# Side-chain swaps in a minibinder against a CheW-like protein

The target is a CheW-like domain-containing protein from Pseudomonadota.

Target sequence: MIRLVLLKVDGQTYALHLEAVDRILRMVEVTPLPGAPDVVEGVVNIQGEVVPVVSIRRRLGLTHRAVGVSDSLVVARARTRRLAIIAESVLGVVERPADAVVSTSDIARGIQHIEGVLKTSDGLVLIHDLDRFFSPEEEQSLDLALERG

Starting binder sequence: SEEEELEEVRRLFERLAKTPAFRSRYGKNENLSPEDVMEVFFMLMKHIRRRNLKVFRELLKALEELVEFAENSEDEEEAEEALEEFIDRLAENQ

The structures and binding effects described here, however plausible, were computed and not measured.

## N31M, L32F and M43T

In a binder loop, N31 hydrogen-bonded to the backbone of target D99 and touched A100, while L32 rested on target V102 and V117. On the binder's third helix, M43 met target Q12 and L126. For this variant, the predicted strength of binding shrank sharply. Methionine lost the hydrogen bond, phenylalanine additionally reached target L124, and the shorter threonine only grazed its partners. No single swap could be blamed, and the starting design stayed.

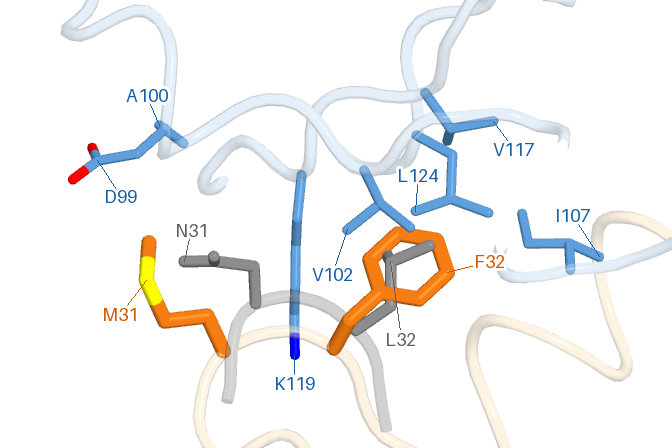
L32F and N31M near target D99, A100, V102 and V117, with old side chains gray, new ones orange and target residues blue. Only one of the repeated predictions is pictured each time, with dashes for its possible hydrogen bonds; the discussion ignores those that don't recur across predictions.

## E39Q and A91R

Binder E39, on the third helix, brushed target L124, and A91, on the fifth, lay against target I111. Adding these swaps was expected to make binding weaker. Glutamine kept the faint contact, but arginine lay on target R109 and G110 instead of I111, and the salt bridge from binder D88 to R109 disappeared. A positive charge beside the target's own arginine was a plausible cause.

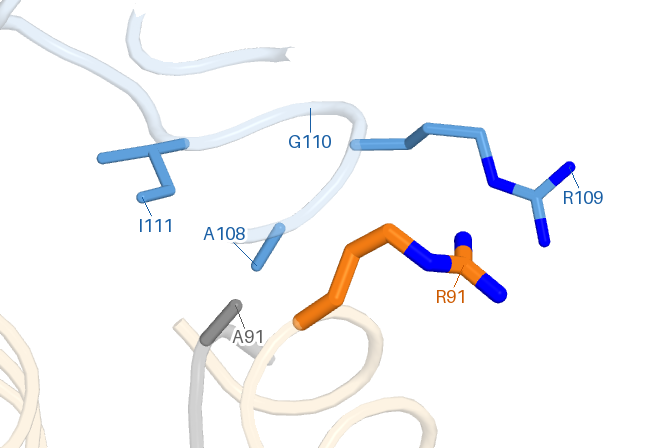
A91R beside target A108, R109, G110 and I111.

## L32K and I87R

Binder L32 covered target V102 and V117, and I87, on the fifth helix, leaned on target A108. This variant was predicted to bind far less tightly than the starting design. It could not be placed reliably on the target, so its contacts were unknown. Both swaps put charge at nonpolar contacts, where shedding water would probably be costly.

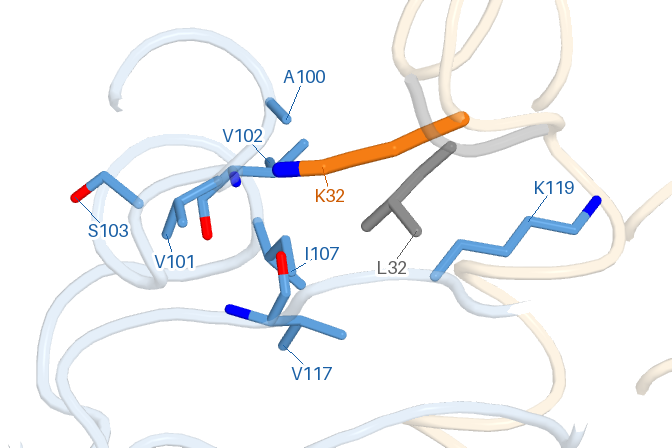
L32K near target V102, I107 and V117, with the variant laid onto the earlier design's pose.

## E30K and H47W

Binder loop residue E30 had no lasting contact with the target, while H47, on the third helix, touched target L60 and L62. The pair was computed to be favorable for binding and was carried forward. Lysine made no lasting contact either, but tryptophan spanned target L60, I114 and L126. Its broad ring probably covered this hydrophobic patch better than histidine, although E30K was never tested separately.

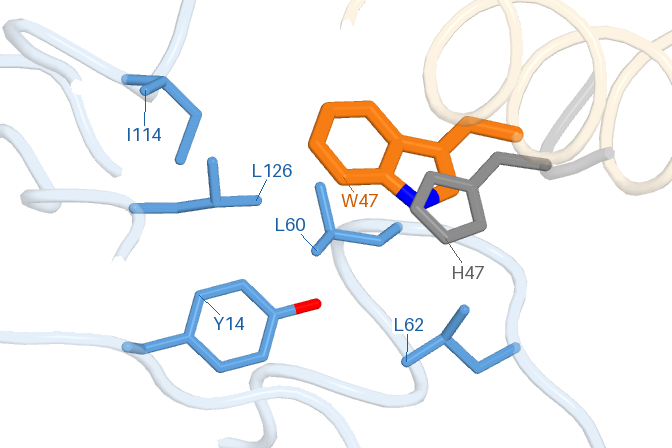
H47W among target Y14, L60, L62, I114 and L126.

## L32P, V37T and Q94D

Binder L32 sat on target V102 and V117, and V37 grazed target I107. The binder's terminal Q94 lay along target I111 and Q112, hydrogen-bonding to the latter's backbone. As a result of these swaps, predicted affinity decreased steeply. Proline traded V117 for I107, threonine changed little, and aspartate met target H113 without the hydrogen bond. Binder V40 also left V117, so uncovering that valine may have contributed.

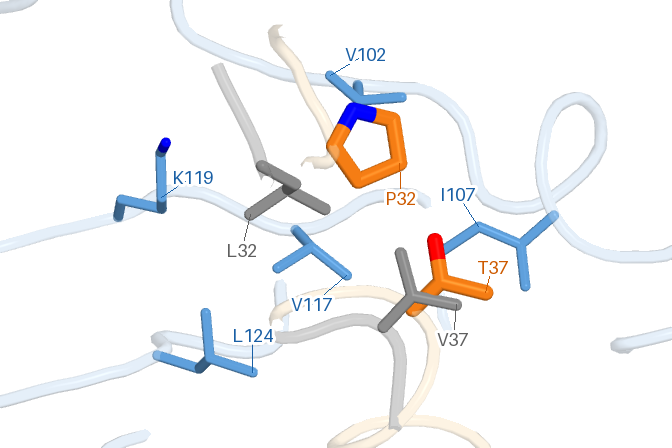
L32P and V37T near target V102, I107 and V117.

## N29L, N31A and R50E

Binder loop residue N29 skimmed target V102, N31 contacted target D99 and A100, and R50, on the third helix, touched target L62. For this variant, the modelled strength of binding grew, and it became the best design so far. Leucine lightly met target V102 and D106, alanine kept A100 but lost the hydrogen bond to D99, and glutamate stayed on L62. These contacts did not explain the gain, but suggested that the hydrogen bond was dispensable.

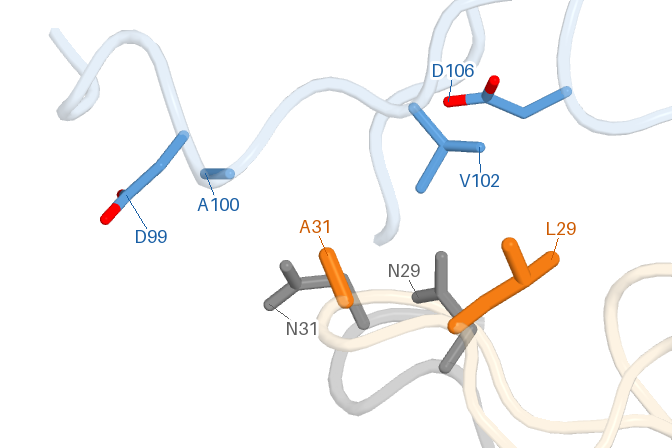
N31A and N29L beside target D99, A100, V102 and D106.

## L29N, W47H and E50R

These swaps restored three starting residues. Binder L29 had brushed target V102 and D106, W47 had covered target Y14, L60, L62 and L126, and E50 had touched L62. Making all three was expected to leave binding much weaker. Asparagine met V102 and arginine formed a salt bridge with target D10, but histidine retained only L62. The lost hydrophobic coverage probably mattered more than the new charge pair.

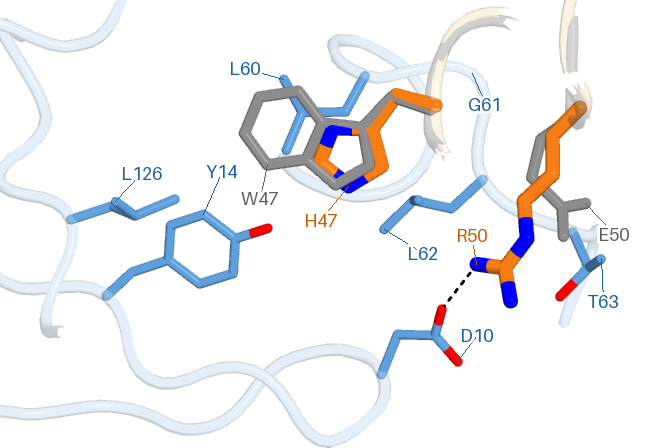
W47H and E50R near target D10, Y14, L60, L62 and L126.

## V40F, F41G and W47K

Along the binder's third helix, V40 touched target V117, F41 touched target I107, and W47 covered the patch around target L60. This variant was predicted to bind less tightly than the best design so far. F40 reached target I107, I111, V117 and L126, but glycine made no lasting contact and lysine offered only a hydrogen bond to target Y14. One added ring apparently could not replace two, and glycine may also have loosened the helix.

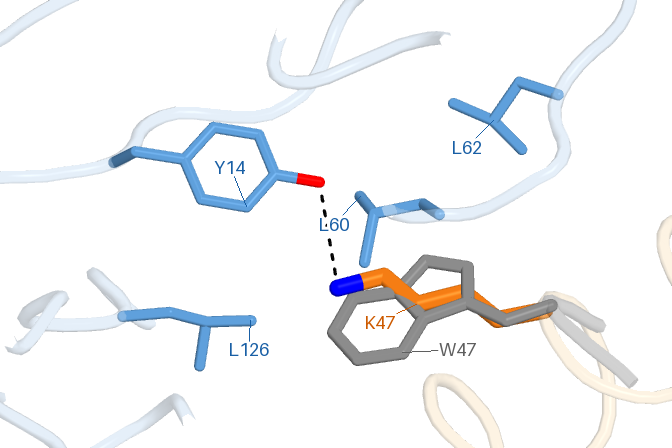
W47K beside target Y14, L60, L62 and L126.

## Y26M and L44W

Y26, on the binder's second helix, rested on target I107 and hydrogen-bonded to its backbone, while L44, on the third, just reached target I111. The pair was computed to be unfavorable for binding. Tryptophan spread over target T104, A108 and I111, but methionine merely brushed I107, and binder Q94 lost its hydrogen bond to target Q112. The added bulk seemingly did not compensate for the lost bonds.

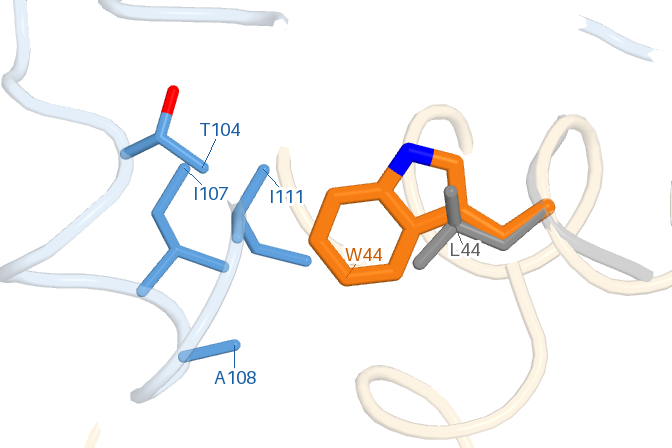
L44W against target T104, I107, A108 and I111.

## L29A and L32Q

In the binder loop, L29 grazed target V102 and D106, and L32 bridged target V102 and V117. With these swaps, predicted affinity decreased greatly. Alanine had no lasting contact, and glutamine kept only V102. A polar amide was probably a poor substitute for leucine between two valines.

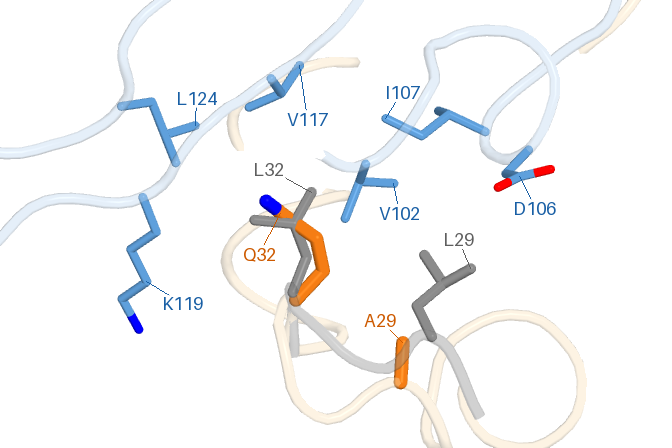
L32Q and L29A near target V102, D106 and V117.

## Y26D, L29N and L44M

Binder Y26 held target I107 by packing and a backbone hydrogen bond, L29 skimmed target V102 and D106, and L44 skimmed target I111. For this variant, the computed strength of binding shrank markedly. Asparagine met V102 and methionine met I111, but aspartate lost hold of the target, and neighboring binder R25 lost its hydrogen bond to the D106 backbone. The second helix's weakened grip was a likely cause.

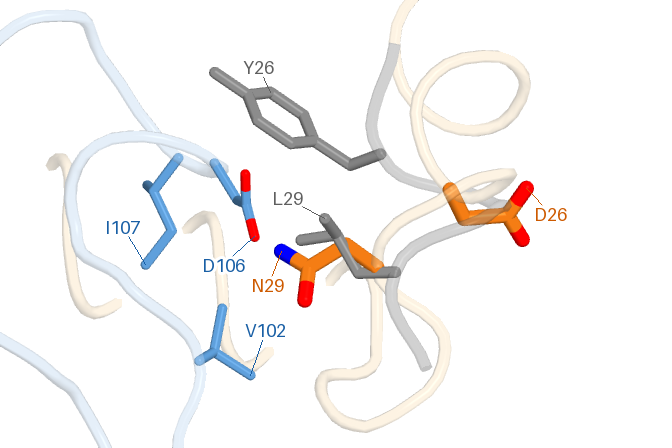
L29N and Y26D near target V102, D106 and I107.

## Y26H and D88E

Binder Y26 was hydrogen-bonded to target I107, and D88, on the fifth helix, formed a salt bridge with target R109. Adding these swaps was expected to make binding weaker. Glutamate preserved the salt bridge, and histidine still touched I107 but made no hydrogen bond. Despite new packing elsewhere, the result suggested that tyrosine's reach to the backbone mattered.

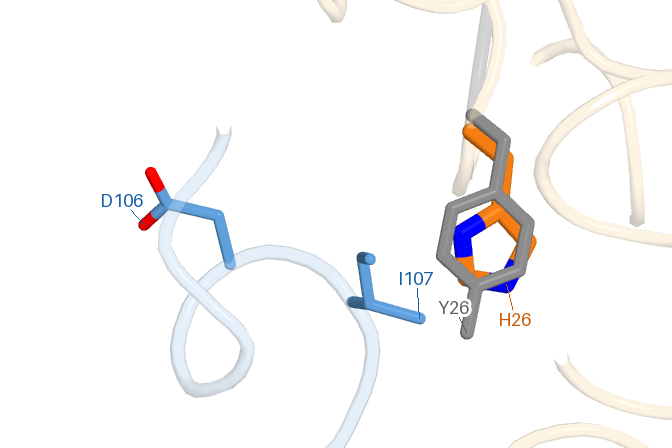
Y26H beside target D106 and I107.

## R25G, L32F and F41Y

Binder R25 hydrogen-bonded to the backbone of target D106 and I107, L32 lay on target V102 and V117, and F41 lay on I107. This variant was predicted to bind much less tightly than the best design so far. F32 extended to target I107, L118, K119 and L124, and Y41 hydrogen-bonded to the I107 backbone. However, glycine lost arginine's bonds, and binder Y26 left I107. The extra contacts probably could not offset the loss of both anchors.

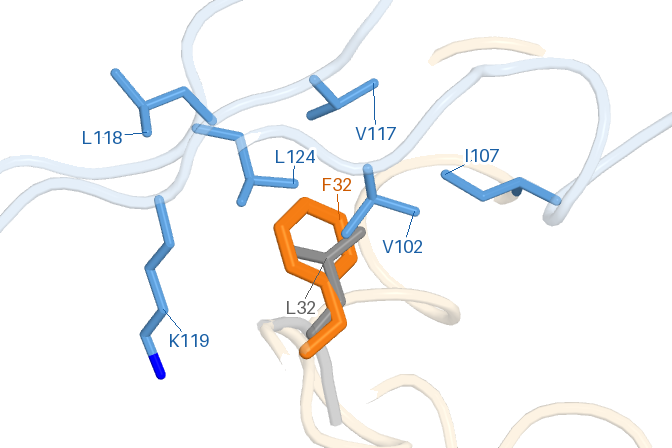
L32F among target V102, I107, V117, L118, K119 and L124.

## E50A and E80K

Binder E50 touched target L62, whereas E80, on the fifth helix, had no lasting target contact. The pair was computed to be roughly neutral for binding and was not kept. Alanine met target G61, lysine found no partner, and binder W47 slipped off L62. Position 50 therefore did not seem to need a negative charge.

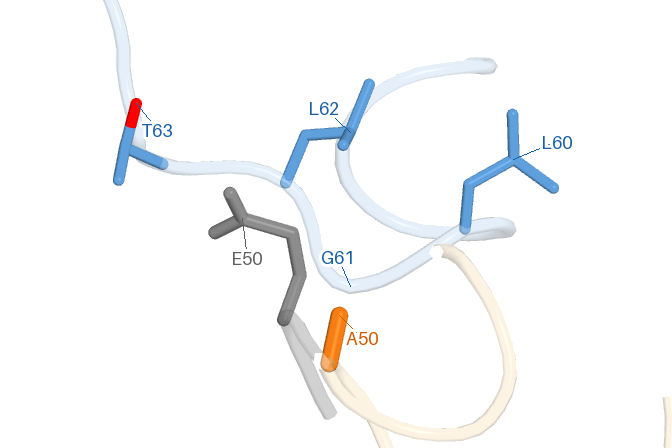
E50A near target L60, G61, L62 and T63.

## V55T and A70I

V55 and A70, both on the binder's fourth helix, made no lasting contact with the target. After these swaps, predicted affinity roughly held, and neither was retained. The new side chains also stayed clear of the target, which probably explained the tolerance. Binder W47 again lost target L62 without evident cost.

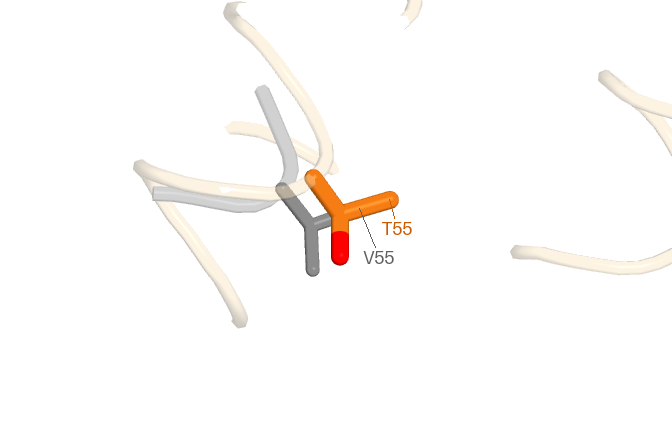
V55T, with no target residue close enough to be drawn.

## M43I and A91V

Binder M43 touched target Q12, L124 and L126, and A91 touched target I111. For this variant, the predicted strength of binding grew, and both swaps were kept. Isoleucine only brushed Q12 and L126, while valine covered target G110 and I111. Binder E50 gained a hydrogen bond to target T63 but neared the like-charged D10, and binder I87 left target A108. Valine's modest nonpolar bulk may have helped, though the swaps were not separated.

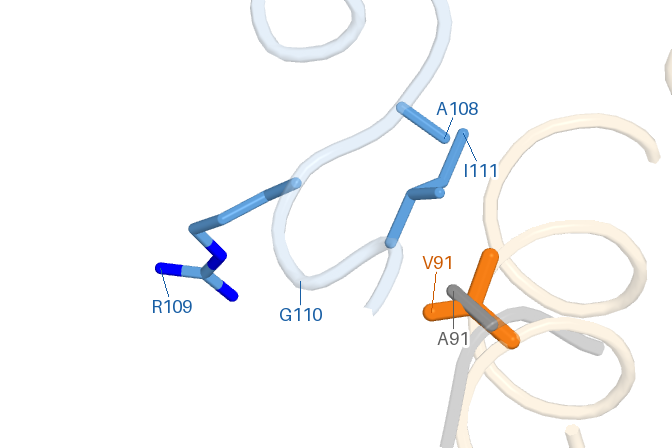
A91V beside target A108, R109, G110 and I111.

## The final design

The best design overall carried N29L, E30K, N31A, M43I, H47W, R50E and A91V. It was predicted to bind far better than the starting design, with a confidently modelled interface.

Final binder sequence: SEEEELEEVRRLFERLAKTPAFRSRYGKLKALSPEDVMEVFFILMKWIRERNLKVFRELLKALEELVEFAENSEDEEEAEEALEEFIDRLVENQ

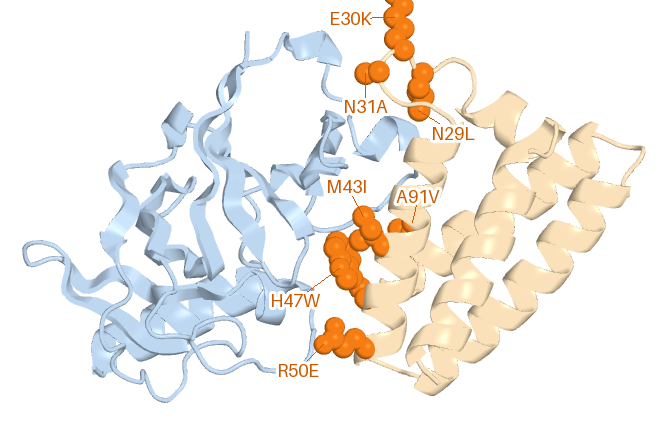
The whole final complex, with the target pale blue, the binder pale orange and side chains differing from the start as orange spheres.

## What the predictions favor

Since swaps always came in groups, these preferences are inferences. The predictions favored three hydrophobic contacts: leucine at binder position 32 on target V102 and V117, tryptophan at 47 on target Y14, L60, L62 and L126, and valine at 91 on target G110 and I111. They also favored binder R25 and Y26, whose long side chains hydrogen-bonded to the target backbone at D106 and I107.

In support, binder V40 and F41 packed against target V117 and I107, D36 paired with target K119, and Q94 bonded to the backbone of target Q112. Binder position 31 accepted alanine, and position 50 accepted glutamate or alanine.

The predictions argued against replacing binder R25, Y26 or L32, against histidine or lysine at 47, and against arginine at 87 or 91. Larger side chains often added contacts, but those variants still fared worse when established anchors were lost.